Interviewer: The target is a phosphoglycerate mutase family protein from Actinomycetaceae: MGFKLVLIRHGQTELNVQKRFQGQSDVPLNEVGRQQAQQMAEVLGKLPLAAIFSSDLSRAFDTASALAEVTSLPVQVDVRFRERFFGEFEGKNEAELRGTELESAFEQWRNTGDAVSAGVELRAAVGQRVVEAVTLLRAEYPEGTVAVVAHGSTLTQGVVALLGLDPSTWAGFHGLDNCHWAVLEPTRRAPGWRVVEYNAHA

The starting nanobody, numbered sequentially along its chain, is: QVQLQESGGGLVQAGGSLRLSCTTSGFVENIESLSWFRQAPGEEREFVGRIQVRTGFIRYADSVKGRFTISRDNAKNTFYLQMNSLKTEDTAVYYCAALDLSTAKLYWGQGTQVTVSS

Structure prediction before any mutation:
């Protein structure tokens, strides 16, 4: 039995419903999100988890806490799993960005996935910090299943980077839905990781 | 950002004890976790143990569980690795590493050599 990684997107928030950028703003779960977290925990809590990690943002930590309750494992925080920083977009929806000084940055983001002029964290940087965190988790839990609760963009860019693809140019994964998960494991063949499940749900 | 300095390494006989220190400075309130790793020549870096600062939760690698103890002294901004019942396979350079919550980066000390002779 080797290392296995379960990557979980936090439950729904009101800014998800409003289609607003959240980034590193600390937005809490809404009632649907709390229910999603409990449903996810009923399924994933049956796995022989060795550890539960989350970002320090409350939507991720509280989602992880549902899993912690059913497994009696503590939630361990690693800030490298925070959502992508969205800079000046945080808190705004598309309508609020159009017709403003941010419109050109928003169009750049829509076309390329990055918006440096608005202070948006590079996709490559997000992928890199997830790879670094996961590499040390693998060293810490060489034979065990580790659950990580994190965020849509962070998990997308992290999976791309773990698979040896360039997050700045490759965009072939649709992001996970709230409280859905992906399962990855190391493998001997390049790129050293494989996806076992993607966008699984309760 | 946080800064780290290991000390306390040296030569010790098998069965003996040694205490390593990881003195922290800079923005020490930003330390989320402190880990100990070790690396023997020609080998990959091996996890030894970690303390989560906010909760006090400590995890040890199976190879050292029961023999090594992590502790901290807040007044001295120092984390310790107490190593008892040392074996020749414990010979390595030992590193402390701190995850800084403000930068979201892991910072490493320079390492201290531990040599266990038979």
């Amino acid at each position: 039995m080797g290392f296995k990684l379960v990557l979980i997107r936090h439950g729904q928030t009101e800014l998800n419903v409003q289609k607003r950028f959240q980034g590193q703003s600390d937005v809490p779960l809404n009632e649907v999100g709390r229910q999603q977290a409990q449903q996810m925990a009923e399924v994933l809590g049956k796995l022989p988890l060795a550890a539960i990690f989350s970002s320090d943002l409350s939507r991720a930590f509280d989602t992880a806490s549902a899993l912690a309750e059913v497994t009696s494992l503590p939630v361990q925080v690693d800030v490298r799993f925070r959502e992508r920083f969205f800079g000046e977009f945080e808190g705004k929806n598309e309508a609020e960005l159009r017709g403003t000084e941010l419109e050109s940055a928003f169009e750049q983001w829509r076309n390329t996935g990055d918006a440096v002029s608005a202070g948006v964290e590079l996709r490559a940087a997000v992928g890199q910090r997830v790879v670094e965190a996961v590499t040390l988790l693998r060293a810490e839990y060489p034979e065990g299943t580790v659950a990580v609760v994190a965020h849509g963009s962070t998990l997308t860019q992290g999976v791309v980077a773990l698979l040896g693809l360039d997050p700045s140019t490759w965009a072939g994964f649709h992001g996970l839905d709230n409280c859905h998960w992906a399962v990855l494991e190391p493998t001997r063949r390049a790129p050293g990781w494989r996806v076992v499940e993607y966008n699984a749900h309760a | 950002q946080v800064q780290l300095q290991e000390s306390g390494g040296g030569l010790v006989q098998a069965g003996g004890s040694l205490r390593l220190s990881c003195t922290t400075s800079g923005f020490v309130e930003n330390i989320e976790s402190l880990s100990w790793f070790r690396q023997a020549p020609g080998e990959e870096r091996e996890f030894v143990g970690r303390i989560q600062v906010r909760t006090g939760f400590i995890r040890y690698a199976d190879s050292v569980k029961g023999r090594f103890t992590i502790s901290r002294d807040n007044a001295k901004n120092t984390f310790y690795l107490q190593m008892n019942s040392l074996k020749t396979e414990d010979t390595a350079v030992y590193y402390c590493a701190a995850l800084d919550l403000s930068t979201a980066k892991l910072y490493w000390g320079q390492g201290t050599q531990v040599t266990v002779s038979s």

Designer: All structures and binding outcomes here are computed predictions, not measurements.

Interviewer: Weaker or stronger: the binder with D100W and A104V?

Designer: Neither, by prediction, so the starting design remains our template. In CDR3, Asp100 only grazes target Val79, and tryptophan finds no lasting partner. Val104 meets target Val79 and Arg80, as alanine does. Binder Trp108 gains contact with target Leu136, while binder Leu101 loses its backbone hydrogen bond to target Arg82.

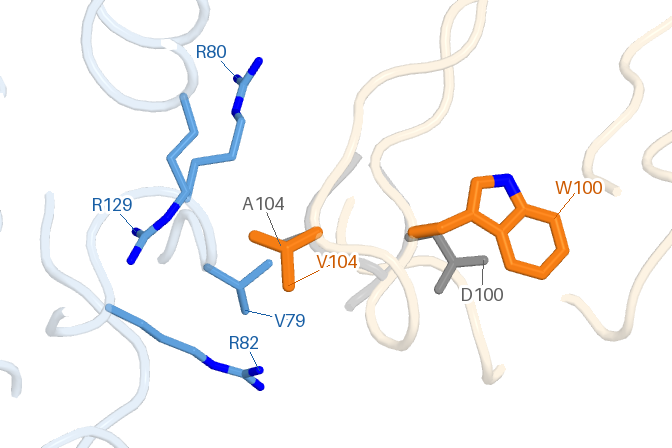
A104V and D100W near target Val79, Arg80, Arg82 and Arg129, with old side chains gray, new ones orange and target residues blue. The close-ups each come from a single predicted structure, whose polar contacts are dashed; the text follows the consensus of the predictions, so the two can differ.

Interviewer: Would ordering F57R with D100L give me a better binder?

Designer: No, a worse one is predicted. In CDR2, Phe57 rests against target Pro74 and Gln76, whereas arginine keeps only Pro74. Leu100 still just skims target Val79, and binder Glu32 and Arg50 lose target Asp78 and Phe53, respectively. Losing the flat ring may matter, but neither mutation is isolated.

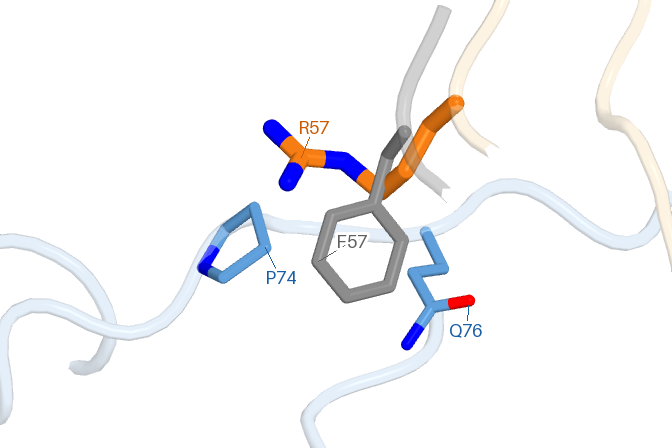
F57R beside target Pro74 and Gln76.

Interviewer: I'm worried Q52Y might wreck binding. Should I be?

Designer: Yes, binding is predicted to worsen sharply. Gln52 in CDR2 lightly brushes target Gln76 and Val77, and with tyrosine the binder cannot be placed reliably. Perhaps the bulky ring has no room against that strand.

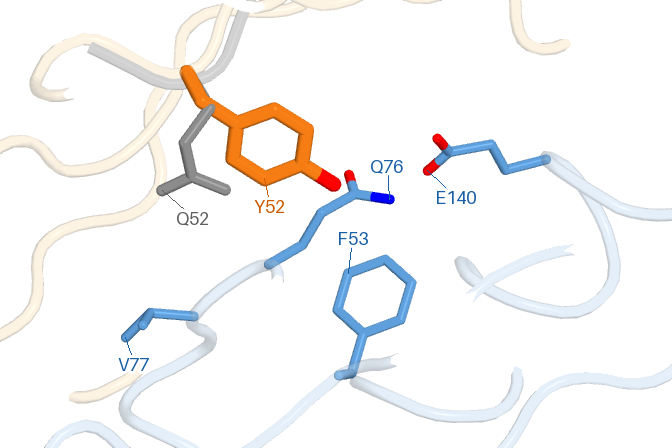
Q52Y overlaid on the template's pose, near target Phe53, Gln76, Val77 and Glu140.

Interviewer: In the model, do E32D and F57Y tighten or loosen the complex?

Designer: They loosen the modelled complex greatly. Glu32 in CDR1 lies along target Val77, Asp78 and Val79, hydrogen bonding to the backbone of the last two. The shorter aspartate hardly reaches them. Tyr57 keeps phenylalanine's contacts, and binder Arg54 gains a salt bridge to target Asp56, so I suspect the lost reach at 32.

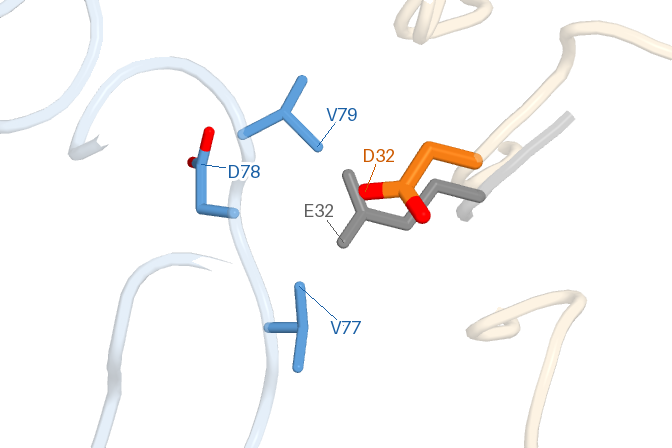
E32D alongside target Val77, Asp78 and Val79.

Interviewer: Is the binder weaker or stronger with R50N and R54G?

Designer: Much weaker in the prediction, with no trustworthy pose. In the template's CDR2, Arg50 touches target Phe53, hydrogen bonds to Gln76 and forms a salt bridge with Glu140, while binder Arg54 meets target Val77. Asparagine and glycine probably lack the length and charge to replace them.

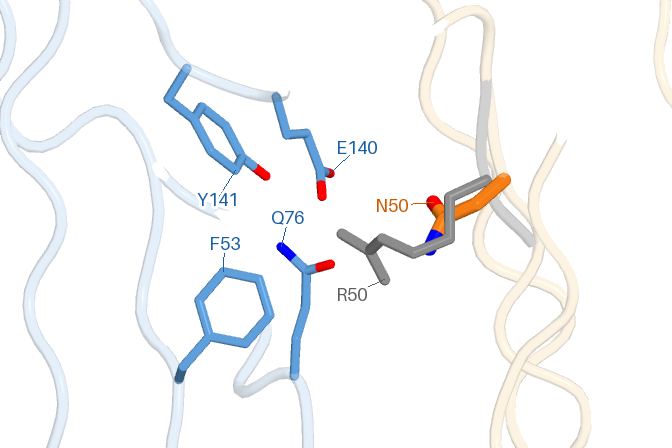
R50N overlaid on the template's pose, near target Phe53, Gln76, Glu140 and Tyr141.

Interviewer: Would I get a better binder by ordering T55S with S102R?

Designer: Yes, a better one is predicted, and this variant becomes the template. Neither position 55 in CDR2 nor 102 in CDR3 steadily contacts the target, before or after. Elsewhere, binder Gln52 settles against target Gln76 and binder Arg54 pairs with target Asp56, although binder Glu32 loses its Asp78 contact and both hydrogen bonds to the target backbone. The benefit may be indirect.

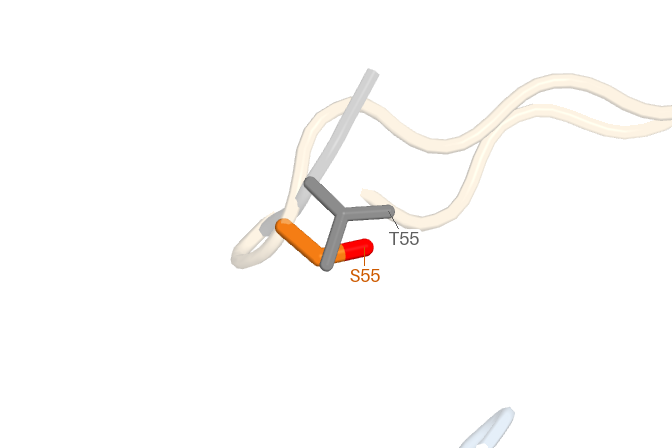
T55S, with no target residue close enough to draw.

Interviewer: Should I worry that E32W and R54Y might wreck binding?

Designer: Yes, predicted binding is far worse, and no dependable pose emerges. In the template, Glu32 touches target Val79 and Arg54 forms a salt bridge with target Asp56. Two aromatic replacements remove that charge pair and may crowd the interface.

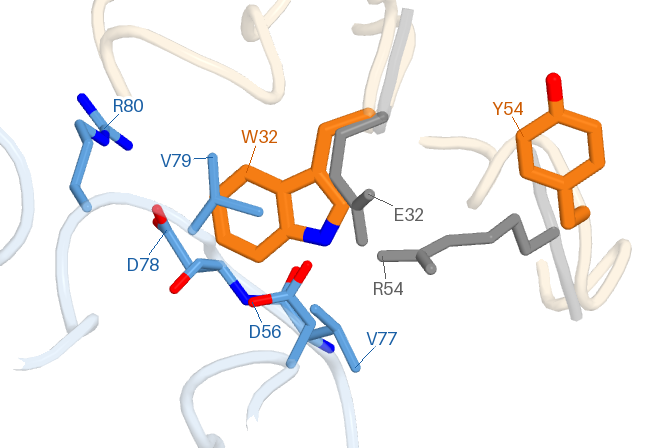
E32W and R54Y overlaid on the template's pose, near target Asp56 and Val77 through Arg80.

Interviewer: Do F57Y and A104I tighten or loosen the modelled complex?

Designer: They tighten it in the model, and both enter the template. Tyr57 retains target Pro74 and Gln76. Ala104 now touches only target Arg80, while isoleucine also reaches Val79, though binder Leu106 leaves target Leu136. The extra hydrophobic packing plausibly helps, but either mutation could contribute. Tyrosine's acceptance here also points to E32D as the earlier problem.

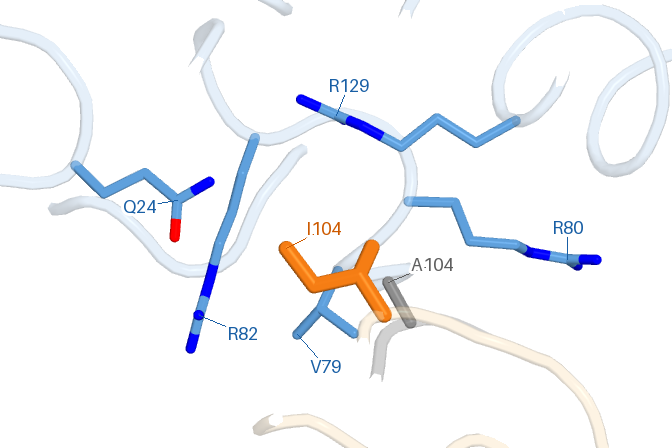
A104I near target Val79, Arg80 and Arg82.

Interviewer: Weaker or stronger with Y57K and L101V?

Designer: Far weaker, as computed. Lys57 holds neither of the ring's target partners, Pro74 and Gln76. In CDR3, Val101 keeps target Val79 but lacks leucine's backbone hydrogen bond to target Arg82. A flexible, charged chain again seems a poor substitute for the ring, though valine may share the blame.

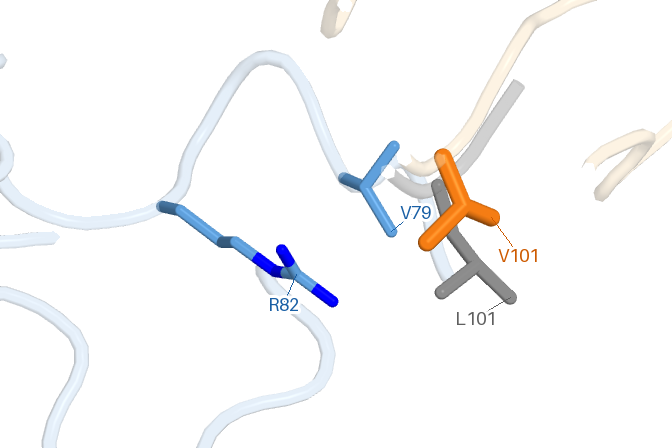
L101V beside target Val79 and Arg82.

Interviewer: Would ordering R59D with L99D improve on what I have?

Designer: No, expect a much worse binder. Arg59 in CDR2 lies against target Glu140 and Tyr141, forming a salt bridge and a hydrogen bond, respectively. Aspartate keeps only the hydrogen bond. Leu99 in CDR3 covers target Asp78, Val79 and Arg80, while aspartate keeps only Val79. Despite new CDR3 contacts elsewhere, binder Arg54 also loses its salt bridge. Both new acids may be repelled by the target's own.

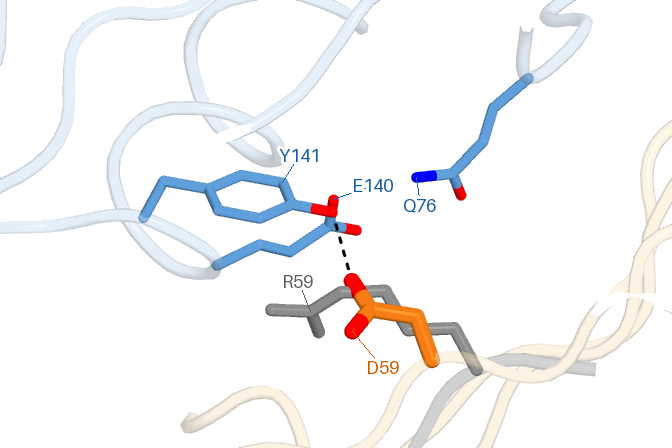
R59D near target Gln76, Glu140 and Tyr141.

Interviewer: I'm worried about Y57N with R59Y. Should I be?

Designer: Yes, predicted binding falls steeply, leaving the pose uncertain. The variant gives up both the ring against target Pro74 and Gln76 and the positive charge facing target Glu140. Either loss could be responsible.

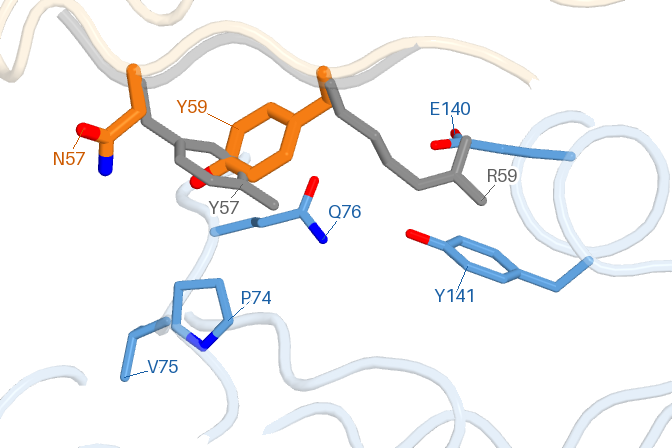
R59Y and Y57N overlaid on the template's pose, near target Pro74, Gln76, Glu140 and Tyr141.

Interviewer: In the model, does V28I tighten or loosen the complex?

Designer: It tightens the modelled complex and joins the template. Neither valine nor the slightly larger isoleucine at this CDR1 position has a steady target partner, so the contacts don't explain the gain.

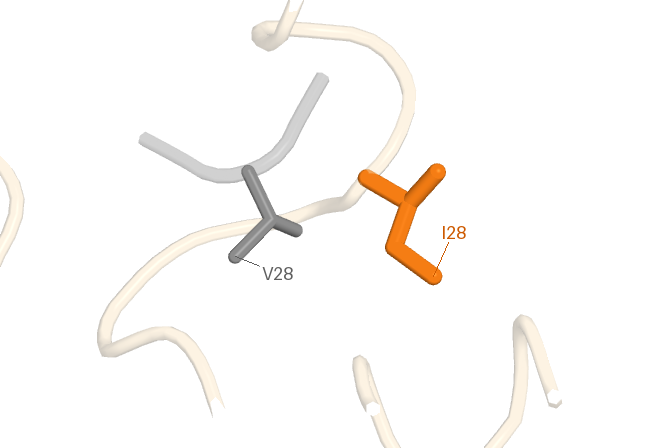
V28I, with no target residue near enough to show.

Interviewer: Weaker or stronger: the binder with R54T and R59K?

Designer: Weaker, by prediction. Thr54 loses arginine's packing and salt bridge with target Asp56. Lys59 still touches target Glu140 and Tyr141, but without the salt bridge or hydrogen bond. Arginine's broad, branched tip may matter beyond its charge.

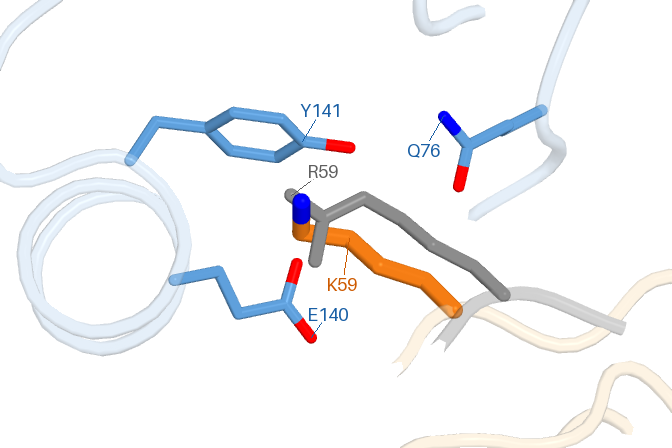
R59K near target Gln76, Glu140 and Tyr141.

Interviewer: Would ordering L99W with D100W give me a better binder?

Designer: No, a far worse one is predicted. Trp99 keeps target Arg80 but trades Asp78 and Val79 for Glu132 and Ala133. Trp100 loses aspartate's faint touch on target Val79. Other contacts shift both ways, with binder Gln52 leaving target Val77. Since D100W appears in an earlier neutral variant, excess bulk at 99 is the likelier cause.

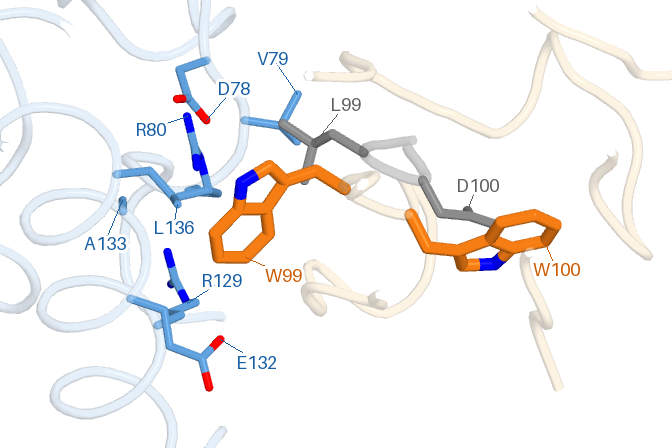
L99W and D100W near target Asp78, Val79, Arg80, Glu132 and Ala133.

Interviewer: Do R50N and Y57N tighten or loosen the computed complex?

Designer: They loosen it severely in the model, which finds no convincing placement. Short, neutral asparagines presumably replace neither Arg50's hold on target Phe53, Gln76 and Glu140 nor Tyr57's packing against target Pro74 and Gln76.

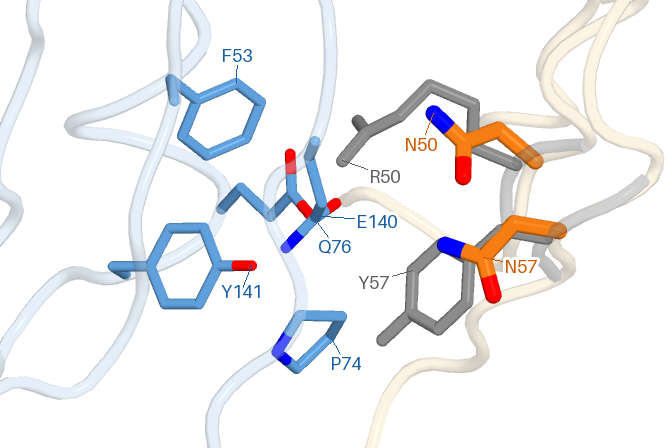
R50N and Y57N overlaid on the template's pose, near target Phe53, Pro74, Gln76 and Glu140.

Interviewer: Which design comes out best overall?

Designer: The one carrying V28I, T55S, F57Y, S102R and A104I, predicted to bind far better than the start, with a confidently modelled interface: QVQLQESGGGLVQAGGSLRLSCTTSGFIENIESLSWFRQAPGEEREFVGRIQVRSGYIRYADSVKGRFTISRDNAKNTFYLQMNSLKTEDTAVYYCAALDLRTIKLYWGQGTQVTVSS

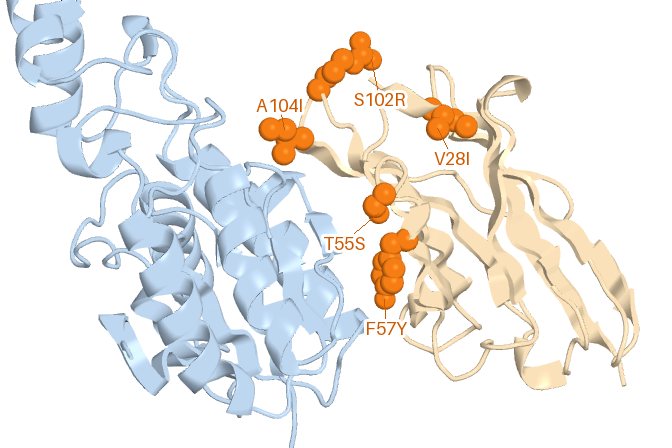
The whole final complex, with the target pale blue, the binder pale orange and side chains that differ from the start as orange spheres.

Interviewer: What does this target want from a binder?

Designer: The predictions favor arginines at binder positions 50 and 59 facing target Glu140, and at 54 facing target Asp56. They favor an aromatic ring at 57 against target Pro74 and Gln76, with binder Gln52 and Glu32 along the target's stretch from Gln76 to Val79. Aliphatic side chains at 99, 101 and 104 surround target Val79, while framework Phe37 and Trp108 meet target Leu136, and framework Phe47 meets target Glu140.

They disfavor replacing those arginines, removing the ring at 57, shortening Glu32, placing acids at 59 and 99, or putting large aromatics at 32, 52 or 99. Most mutations come in pairs, so these individual preferences are largely inferences.